# Editing a helical minibinder against an IS4 family transposase

A phenylalanine sits midway along the last helix of the target, at the centre of a mostly nonpolar site. The target is a bacterial transposase of the IS4 family, or possibly one domain of it, and the binder is a helical miniprotein of 88 residues.

Target sequence: MCDNIRIFNVKLIESEKYRGYIASKKRYFYGVRVQLLTTKTRIPVEFVFLPGSANDVRGLNALPLNLPPGSEIYGDAAYTDYTIEDDLEHTSQISLKVMRKQKSKRPDPPWIQYIKQHTRHYIETVFSSITSDFPKSIHAVTYQGFLLKVQAFIFAFTLQEAFI

Starting binder sequence: MSKRERLFRLFRRFLELFKENFSDFGDEFDDEFLDEMADEMLREFEKMFKNISPDGRPRRRELFEKLYNMMEFFSELFMEAIKRKKKQ

Modelled complex:
């Protein structure tokens, strides 16, 4: 499952590069986006750090997707990129299964639409839960110190979900 | 695969992802060094959680904070080790 979490750091970053927009709250934030790939059971598998201004497709393209052939990646329609989708299928045998927008050039049959919509709702629930476990802001003196703390949170969460 | 082996592989992967996200430092550490660090991380994890409550219930926030503090400590140790190698 693929989505992102936002971690604020106002003291470190007031540049336009790190300003992101939160559409559901109609406001801006300054900080980092963590592009996160999880199993169906909330276990983190891959992540990358992006500036707050980065879009979802840039995050997907930056992920080190060393997944087994036959793997499926689910995400919302914001992860739509036909070039990435085709490259993943042809070179790595990985299926990118994102919601198709209205008037998509690649419409799904009804049973695939049902599966994707059910999976999207589950992803939203899971990432809402993950986001609530993570701090909304982290105090750090340096950008590198900030990222170290974010990585520590990701692995502490992984240890909790996978081994405890 | 045993639980201990799965934990070792998780800590080994933590160190690999650390290198990927901070690529300036990645080439300074060979696999032997990373294996030794992962073993140390595994031993500290086992020591820290030897006394986890048998009921396994709902101190999840307290447990998460302990896990975070451990992971932050390892991250700082690894960064310090990188800095020392760069000066040599």
């Amino acid at each position: 499952m693929c989505d992102n979490i936002r971690i604020f750091n106002v003291k470190l970053i007031e540049s336009e590069k790190y300003r992101g927009y939160i559409a559901s709250k109609k406001r801006y934030f300054y900080g980092v986006r963590v592009q996160l790939l999880t199993t169906k059971t909330r276990i983190p598998v891959e992540f990358v750090f992006l500036p707050g201004s980065a879009n979802d497709v840039r995050g997907l393209n930056a992920l080190p997707l060393n997944l087994p052939p036959g793997s499926e990646i689910y995400g919302d329609a914001a992860y739509t990129d036909y070039t990435i989708e085709d490259d993943l299928e042809h070179t790595s045998q990985i299926s990118l299964k994102v919601m198709r927008k209205q008037k998509s050039k690649r419409p799904d049959p009804p049973w695939i639409q049902y599966i994707k919509q059910h999976t999207r709702h589950y992803i939203e629930t899971v990432f809402s839960s993950i986001t609530s476990d993570f701090p909304k802001s982290i105090h750090a003196v340096t950008y590198q110190g900030f990222l170290l703390k974010v990585q520590a949170f990701i692995f502490a969460f992984t240890l909790q979900e996978a081994f405890i | 695969m045993s639980k201990r082996e799965r934990l070792f592989r998780l800590f080994r992967r933590f160190l690999e992802l650390f290198k990927e996200n901070f690529s300036d430092f990645g080439d300074e550490f060979d696999d032997e060094f990373l294996d030794e660090m992962a073993d140390e991380m595994l031993r500290e994890f086992e020591k820290m959680f030897k006394n986890i409550s048998p009921d396994g219930r709902p101190r999840r926030r307290e447990l998460f904070e302990k896990l975070y503090n451990m992971m932050e400590f390892f991250s700082e140790l690894f960064m310090e080790a990188i800095k020392r190698k760069k000066k040599q």

That phenylalanine is target F155, and binder L10, F14 and L17 of helix 1 and M71 of helix 3 gather around it. All structures and changes in binding described here are computed predictions, not experimental observations. Each design is made from the best one so far, called the parent, and is compared with it. Edits always refer to binder residues.

1. K3->S + R6->K alters two residues near the start of helix 1, both resting against target F163. The pair is predicted to be neutral, and the parent stays. K6 still lies against the ring, while the short S3 only grazes it, which suggests that the contact from position 3 contributes little.

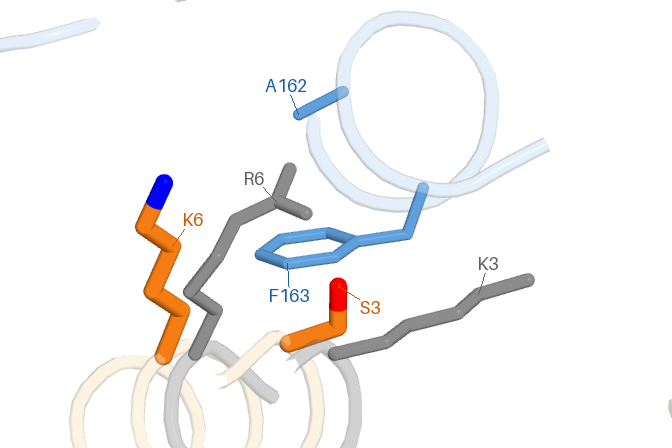
K3->S and R6->K beside target A162 and F163, with old side chains in gray, new ones in orange and target residues in blue. Dashes in these pictures mark polar contacts in a single prediction; a bond that most other predictions lack is treated as absent in the text.

2. F14->N + F45->Y changes a helix 1 ring that touches target Q151 and F155 and a helix 2 ring that touches target L159 and I164. The design comes out level in the prediction and is not kept. N14 still meets F155 and forms a backbone hydrogen bond with Q151. Y45 retains L159, but both it and binder L67 lose I164. The new polar contact may offset the lost packing.

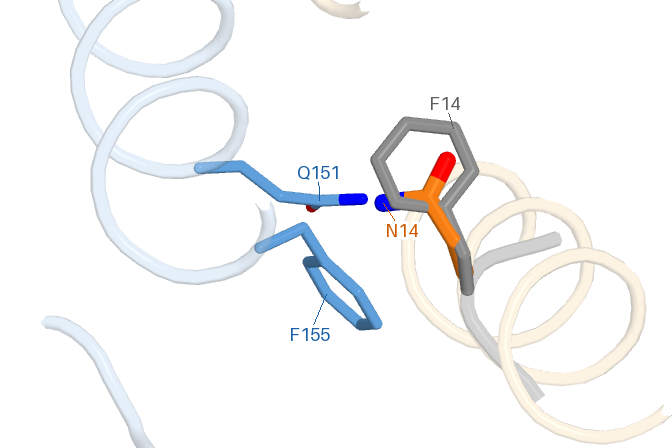
F14->N with target Q151 and F155.

3. F18->L + F22->M + L67->H + E72->D spans two helices. In helix 1, F18 touches target L148, and F22 covers target Q144, L147 and L148. In helix 3, L67 nestles among target A156, L159, Q160 and I164, while E72 skims target K149 and A152. The design is inferior by the score and is set aside. The binder shifts: L18 adds target Q151, M22 loses L147, and neither H67 nor D72 holds a lasting contact. A polar histidine in a largely nonpolar hollow is a plausible cause, though no edit is isolated.

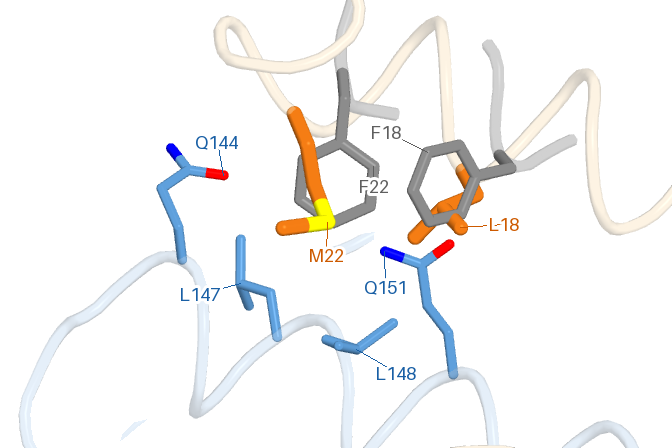
F18->L and F22->M with target Q144, L147, L148 and Q151.

4. R13->L + N21->T lies within helix 1. R13 leans on target V45, hydrogen bonds to its backbone and forms a salt bridge with target E46, whereas N21 only brushes target F49 and Q151. This design comes out far behind in the prediction and is dropped. The binder cannot be placed reliably, so there are no new contacts to read. Leucine cannot make arginine's polar bonds, and the branched threonine suits a helix poorly, so either edit could be responsible.

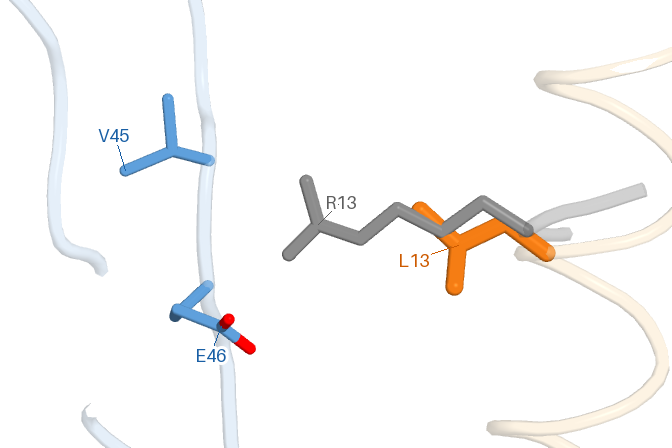
R13->L with target V45 and E46.

5. Y68->F removes the hydroxyl from a helix 3 ring that lies across target K149, A152 and F153. The edit is predicted to be neutral and is not carried forward. F68 keeps the same neighbours, and elsewhere binder F49 reaches target I164. The hydroxyl appears to be dispensable.

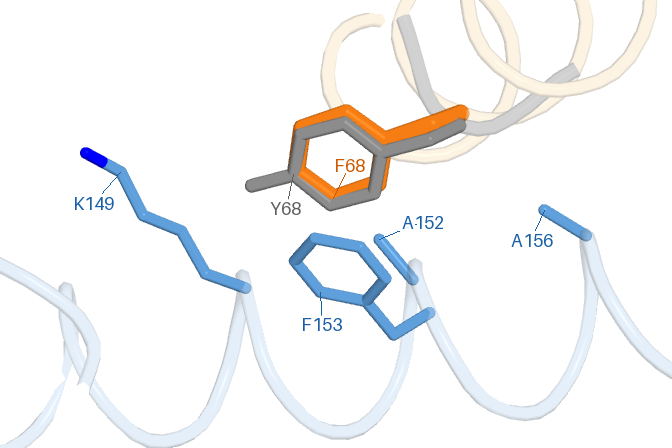
Y68->F with target K149, A152, F153 and A156.

6. L7->F + R13->F puts two rings into helix 1, replacing the leucine against target F163 and the arginine bonded to target V45 and E46. By the score, the result is far inferior, and the parent stands. No dependable bound arrangement emerges. The larger residue at position 7 may crowd its surroundings, or this parent may need its polar link to the target strand. The paired edits cannot distinguish these explanations.

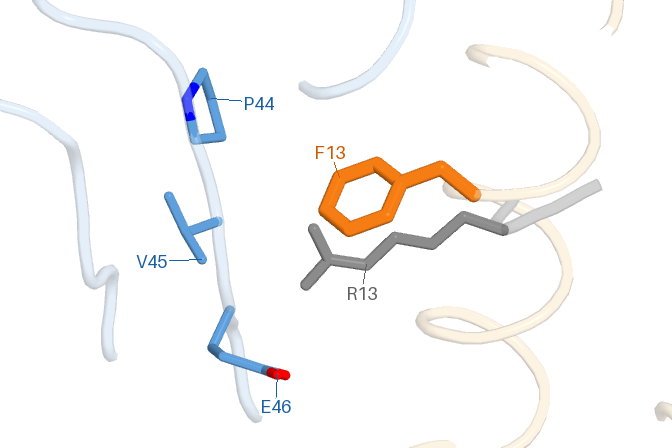
R13->F with target P44, V45 and E46.

7. R13->K + F14->V + L17->I + L67->V keeps the broad character of each side chain. In the parent, R13 engages target V45 and E46, F14 meets target Q151 and F155, L17 meets target F47 and F155, and L67 sits among target A156, L159, Q160 and I164. The set is predicted to be deleterious and is discarded. K13 has no stable partner, V14 keeps only F155, I17 just grazes Q151, and V67 keeps only A156. Matching charge or hydrophobicity is probably not enough when reach and branching change.

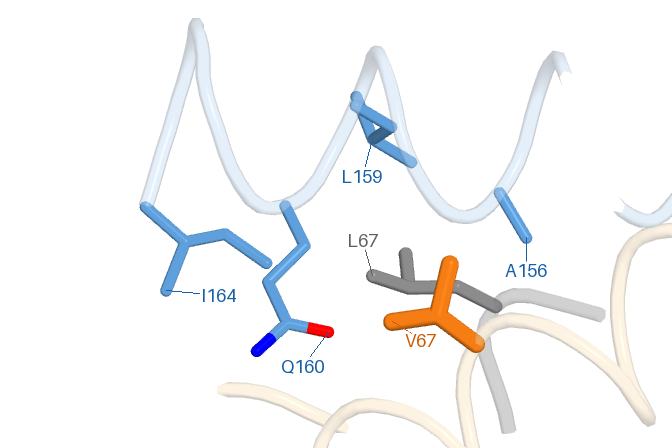
L67->V with target A156, L159, Q160 and I164.

8. R6->K now appears alone, at the helix 1 position beside target F163. It ties with the parent by the score, so the parent is retained. K6 preserves the contact, as in design 1, presumably because either side chain can lay its aliphatic stem against the ring.

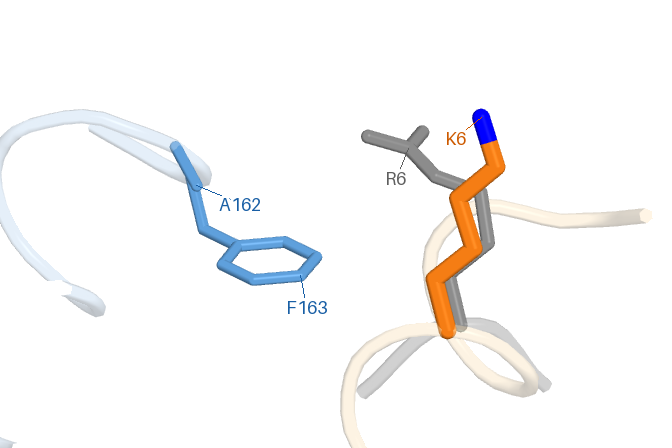
R6->K with target A162 and F163.

9. L17->R + E20->R places two arginines about a turn apart on helix 1. L17 touches target F47 and F155, while E20 has no persistent contact. The design comes out ahead in the prediction and becomes the parent. R17 keeps both aromatic neighbours and adds a salt bridge to target E46. R20 also pairs with E46, hydrogen bonds to the backbone of F47 and touches target P64, while binder R13 gives up its own salt bridge. Arginine seems to suit this edge of the site, where rings lie beside an acid, although neither edit can be credited alone.

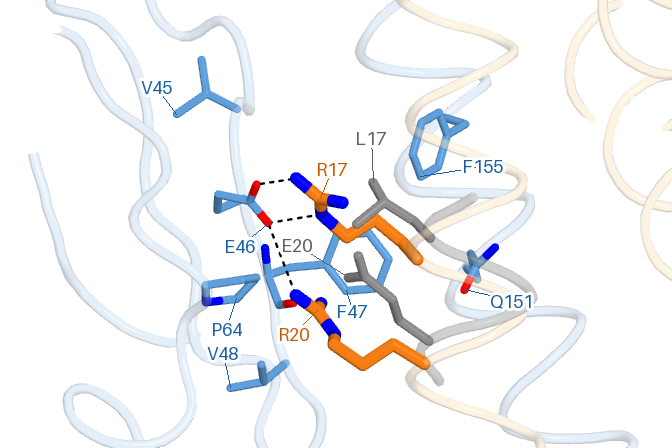
L17->R and E20->R with target residues including E46, F47, P64 and F155.

10. F11->L + F14->Y + F49->L + F64->Y changes phenylalanines on all three helices. F11 touches target L159, F14 touches target Q151 and F155, binder F49 touches target I164, and F64 covers target F153, A156, F157 and Q160. The combination is inferior by the score and is not kept. L11 scarcely reaches L159, Y14 loses a backbone hydrogen bond with Q151, and L49 holds I164. Y64 gains hydrogen bonds with F153 and Q160, but binder L10 leaves F155 and L159. Looser packing along helix 1 may outweigh the added bonds.

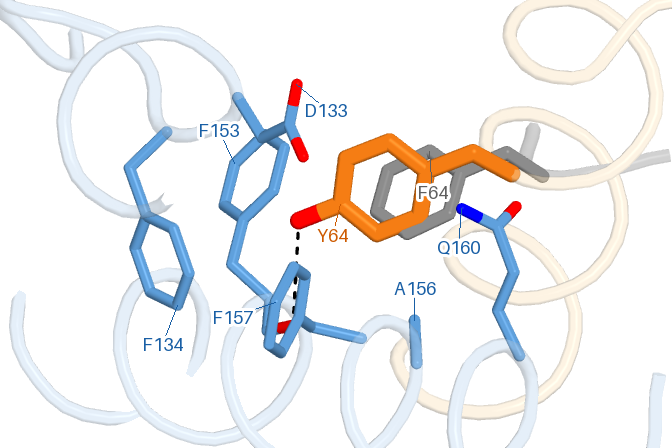
F64->Y with target residues including F153, A156, F157 and Q160.

11. N21->F replaces a small polar residue of helix 1, which in this parent rests on target F49. The edit is predicted to be strongly deleterious and is rejected. The binder's position becomes uncertain, so contacts cannot explain the loss, but here a single edit is responsible. There is probably too little room for a ring, and the result raises the possibility that N21->T contributes to the loss in design 4.

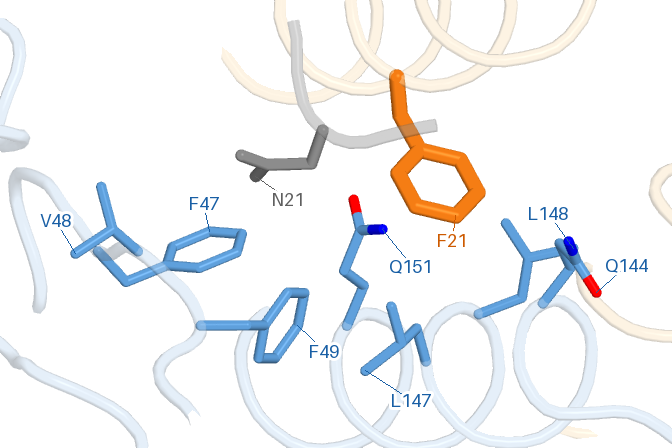
N21->F with target residues including F47, F49, L147 and Q151.

12. M71->F changes the helix 3 residue facing target A152, F155, A156 and L159. The design is superior by the score and takes over as parent. F71 has the same partners, while helix 1 gains contacts: binder K3 hydrogen bonds to the backbone of target F163, binder L7 reaches L159, and binder R13 reaches F155. The target's small alanines likely leave a hollow that a rigid ring fills better than a flexible methionine.

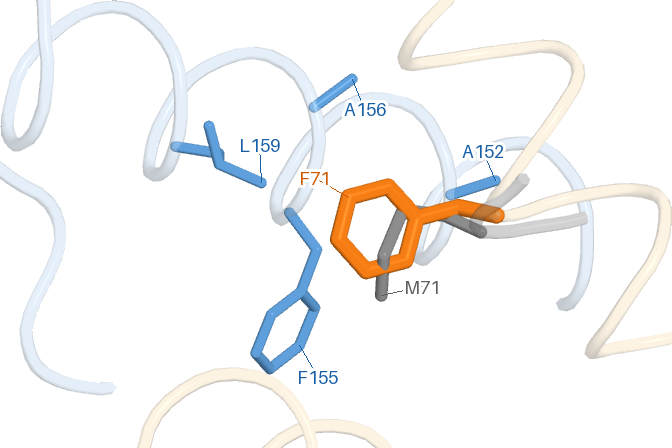
M71->F with target A152, F155, A156 and L159.

13. R13->F + F18->L + Y68->L + E72->D revisits familiar positions. In this parent, R13 touches only target F155, F18 touches target L148, Y68 spans target K149, A152 and F153, and E72 leans on K149. The set is predicted to be beneficial, and all four edits are carried forward. F13 spreads over target V45, E46 and F155, L18 turns to target Q151, L68 lies on target F153 and A156, and D72 forms a salt bridge with K149. Three of these edits also occur in designs 3 and 6, which fall behind, so context seems to matter. With binder R17 pairing with E46, position 13 may now be free to take a ring, though the gain belongs to the set as a whole.

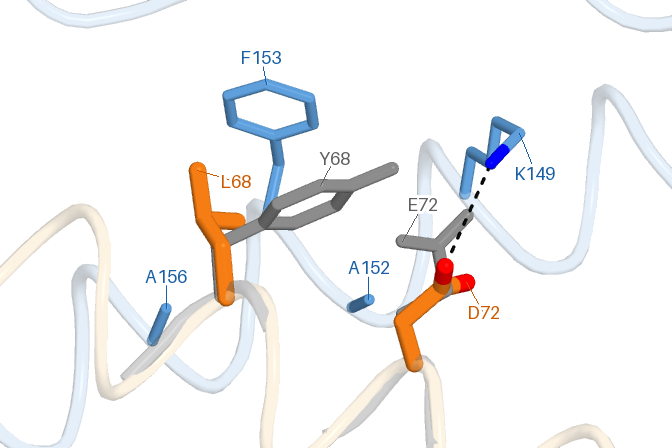
Y68->L and E72->D with target K149, A152, F153 and A156.

14. F11->W + F13->Y + F64->V + F71->L enlarges two side chains on helix 1 and shrinks two on helix 3. F11 touches target L159, and F13 touches target V45, E46 and F155. F64 and F71 together cover the target helix from A152 to Q160. In the prediction the design falls far behind, leaving the parent in place. No trustworthy complex is available to inspect. Reduced packing from helix 3 would agree with design 12, but crowding on helix 1 is also possible.

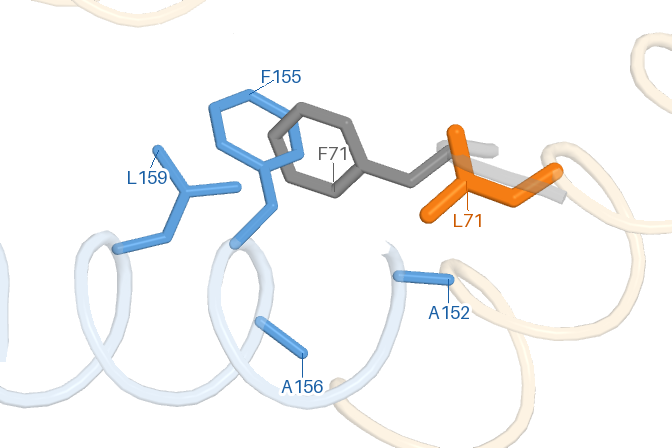
F71->L with target A152, F155, A156 and L159.

15. F11->M + L18->P alters helix 1 residues that touch target L159 and Q151, respectively. The design is far inferior by the score and is not adopted. M11 hardly meets L159, P18 touches target L148 and Q151, and binder F13 loses target V45. These modest changes do not explain so large a drop. Proline lacks the backbone hydrogen bond donor that a helix needs and may distort helix 1, while loss of the F11 ring may add to the cost.

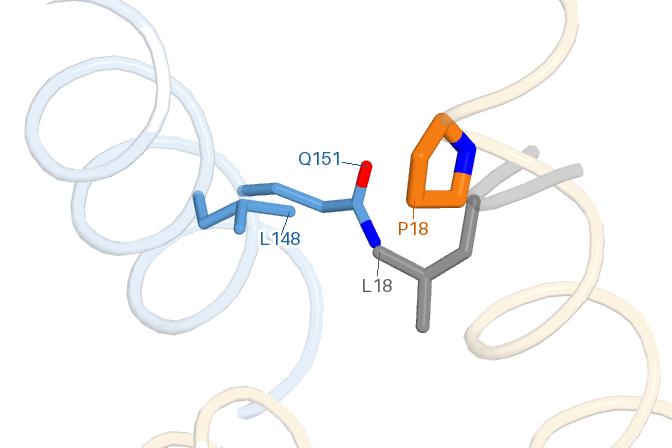
L18->P with target L148 and Q151.

The best design overall is design 13, which comes out far ahead of the starting binder in the prediction and has a confidently modelled interface. It carries R13->F + L17->R + F18->L + E20->R + Y68->L + M71->F + E72->D.

Final binder sequence: MSKRERLFRLFRFFLERLKRNFSDFGDEFDDEFLDEMADEMLREFEKMFKNISPDGRPRRRELFEKLLNMFDFFSELFMEAIKRKKKQ

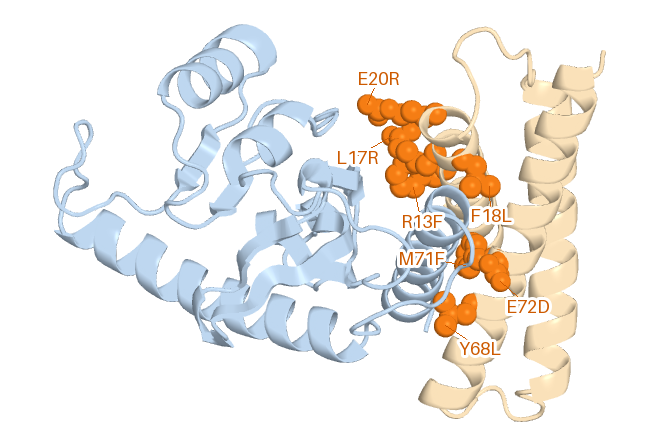
The final complex, with the target in pale blue, the binder in pale orange and side chains that differ from the start as orange spheres.

The predictions favor a binder that closely covers the nonpolar face of the target helix from A152 to L159. Binder L7, L10, F11 and F14 supply one side, and F64, L67, L68 and F71 supply the other. The ring at position 71 is the only gain traced to a single edit. Binder F22 extends the packing to target L147 and L148.

Around this core, the predictions favor complementary charges: binder R17 against target E46, binder D72 against target K149, and binder R60 against target E161. Binder R20 arrives with R17, but its contacts do not persist in the final model. A ring at binder position 13 fares well only in a design that already has those arginines. Binder positions 3, 6 and 68 tolerate the substitutions tried.

The predictions favor keeping the small, polar asparagine at binder position 21, where a bulky ring is the clearest thing to avoid. On the weaker evidence of combined edits, they also argue against replacing binder F11, shortening L67 or making it polar, shrinking F64 and F71 together, and placing proline within helix 1.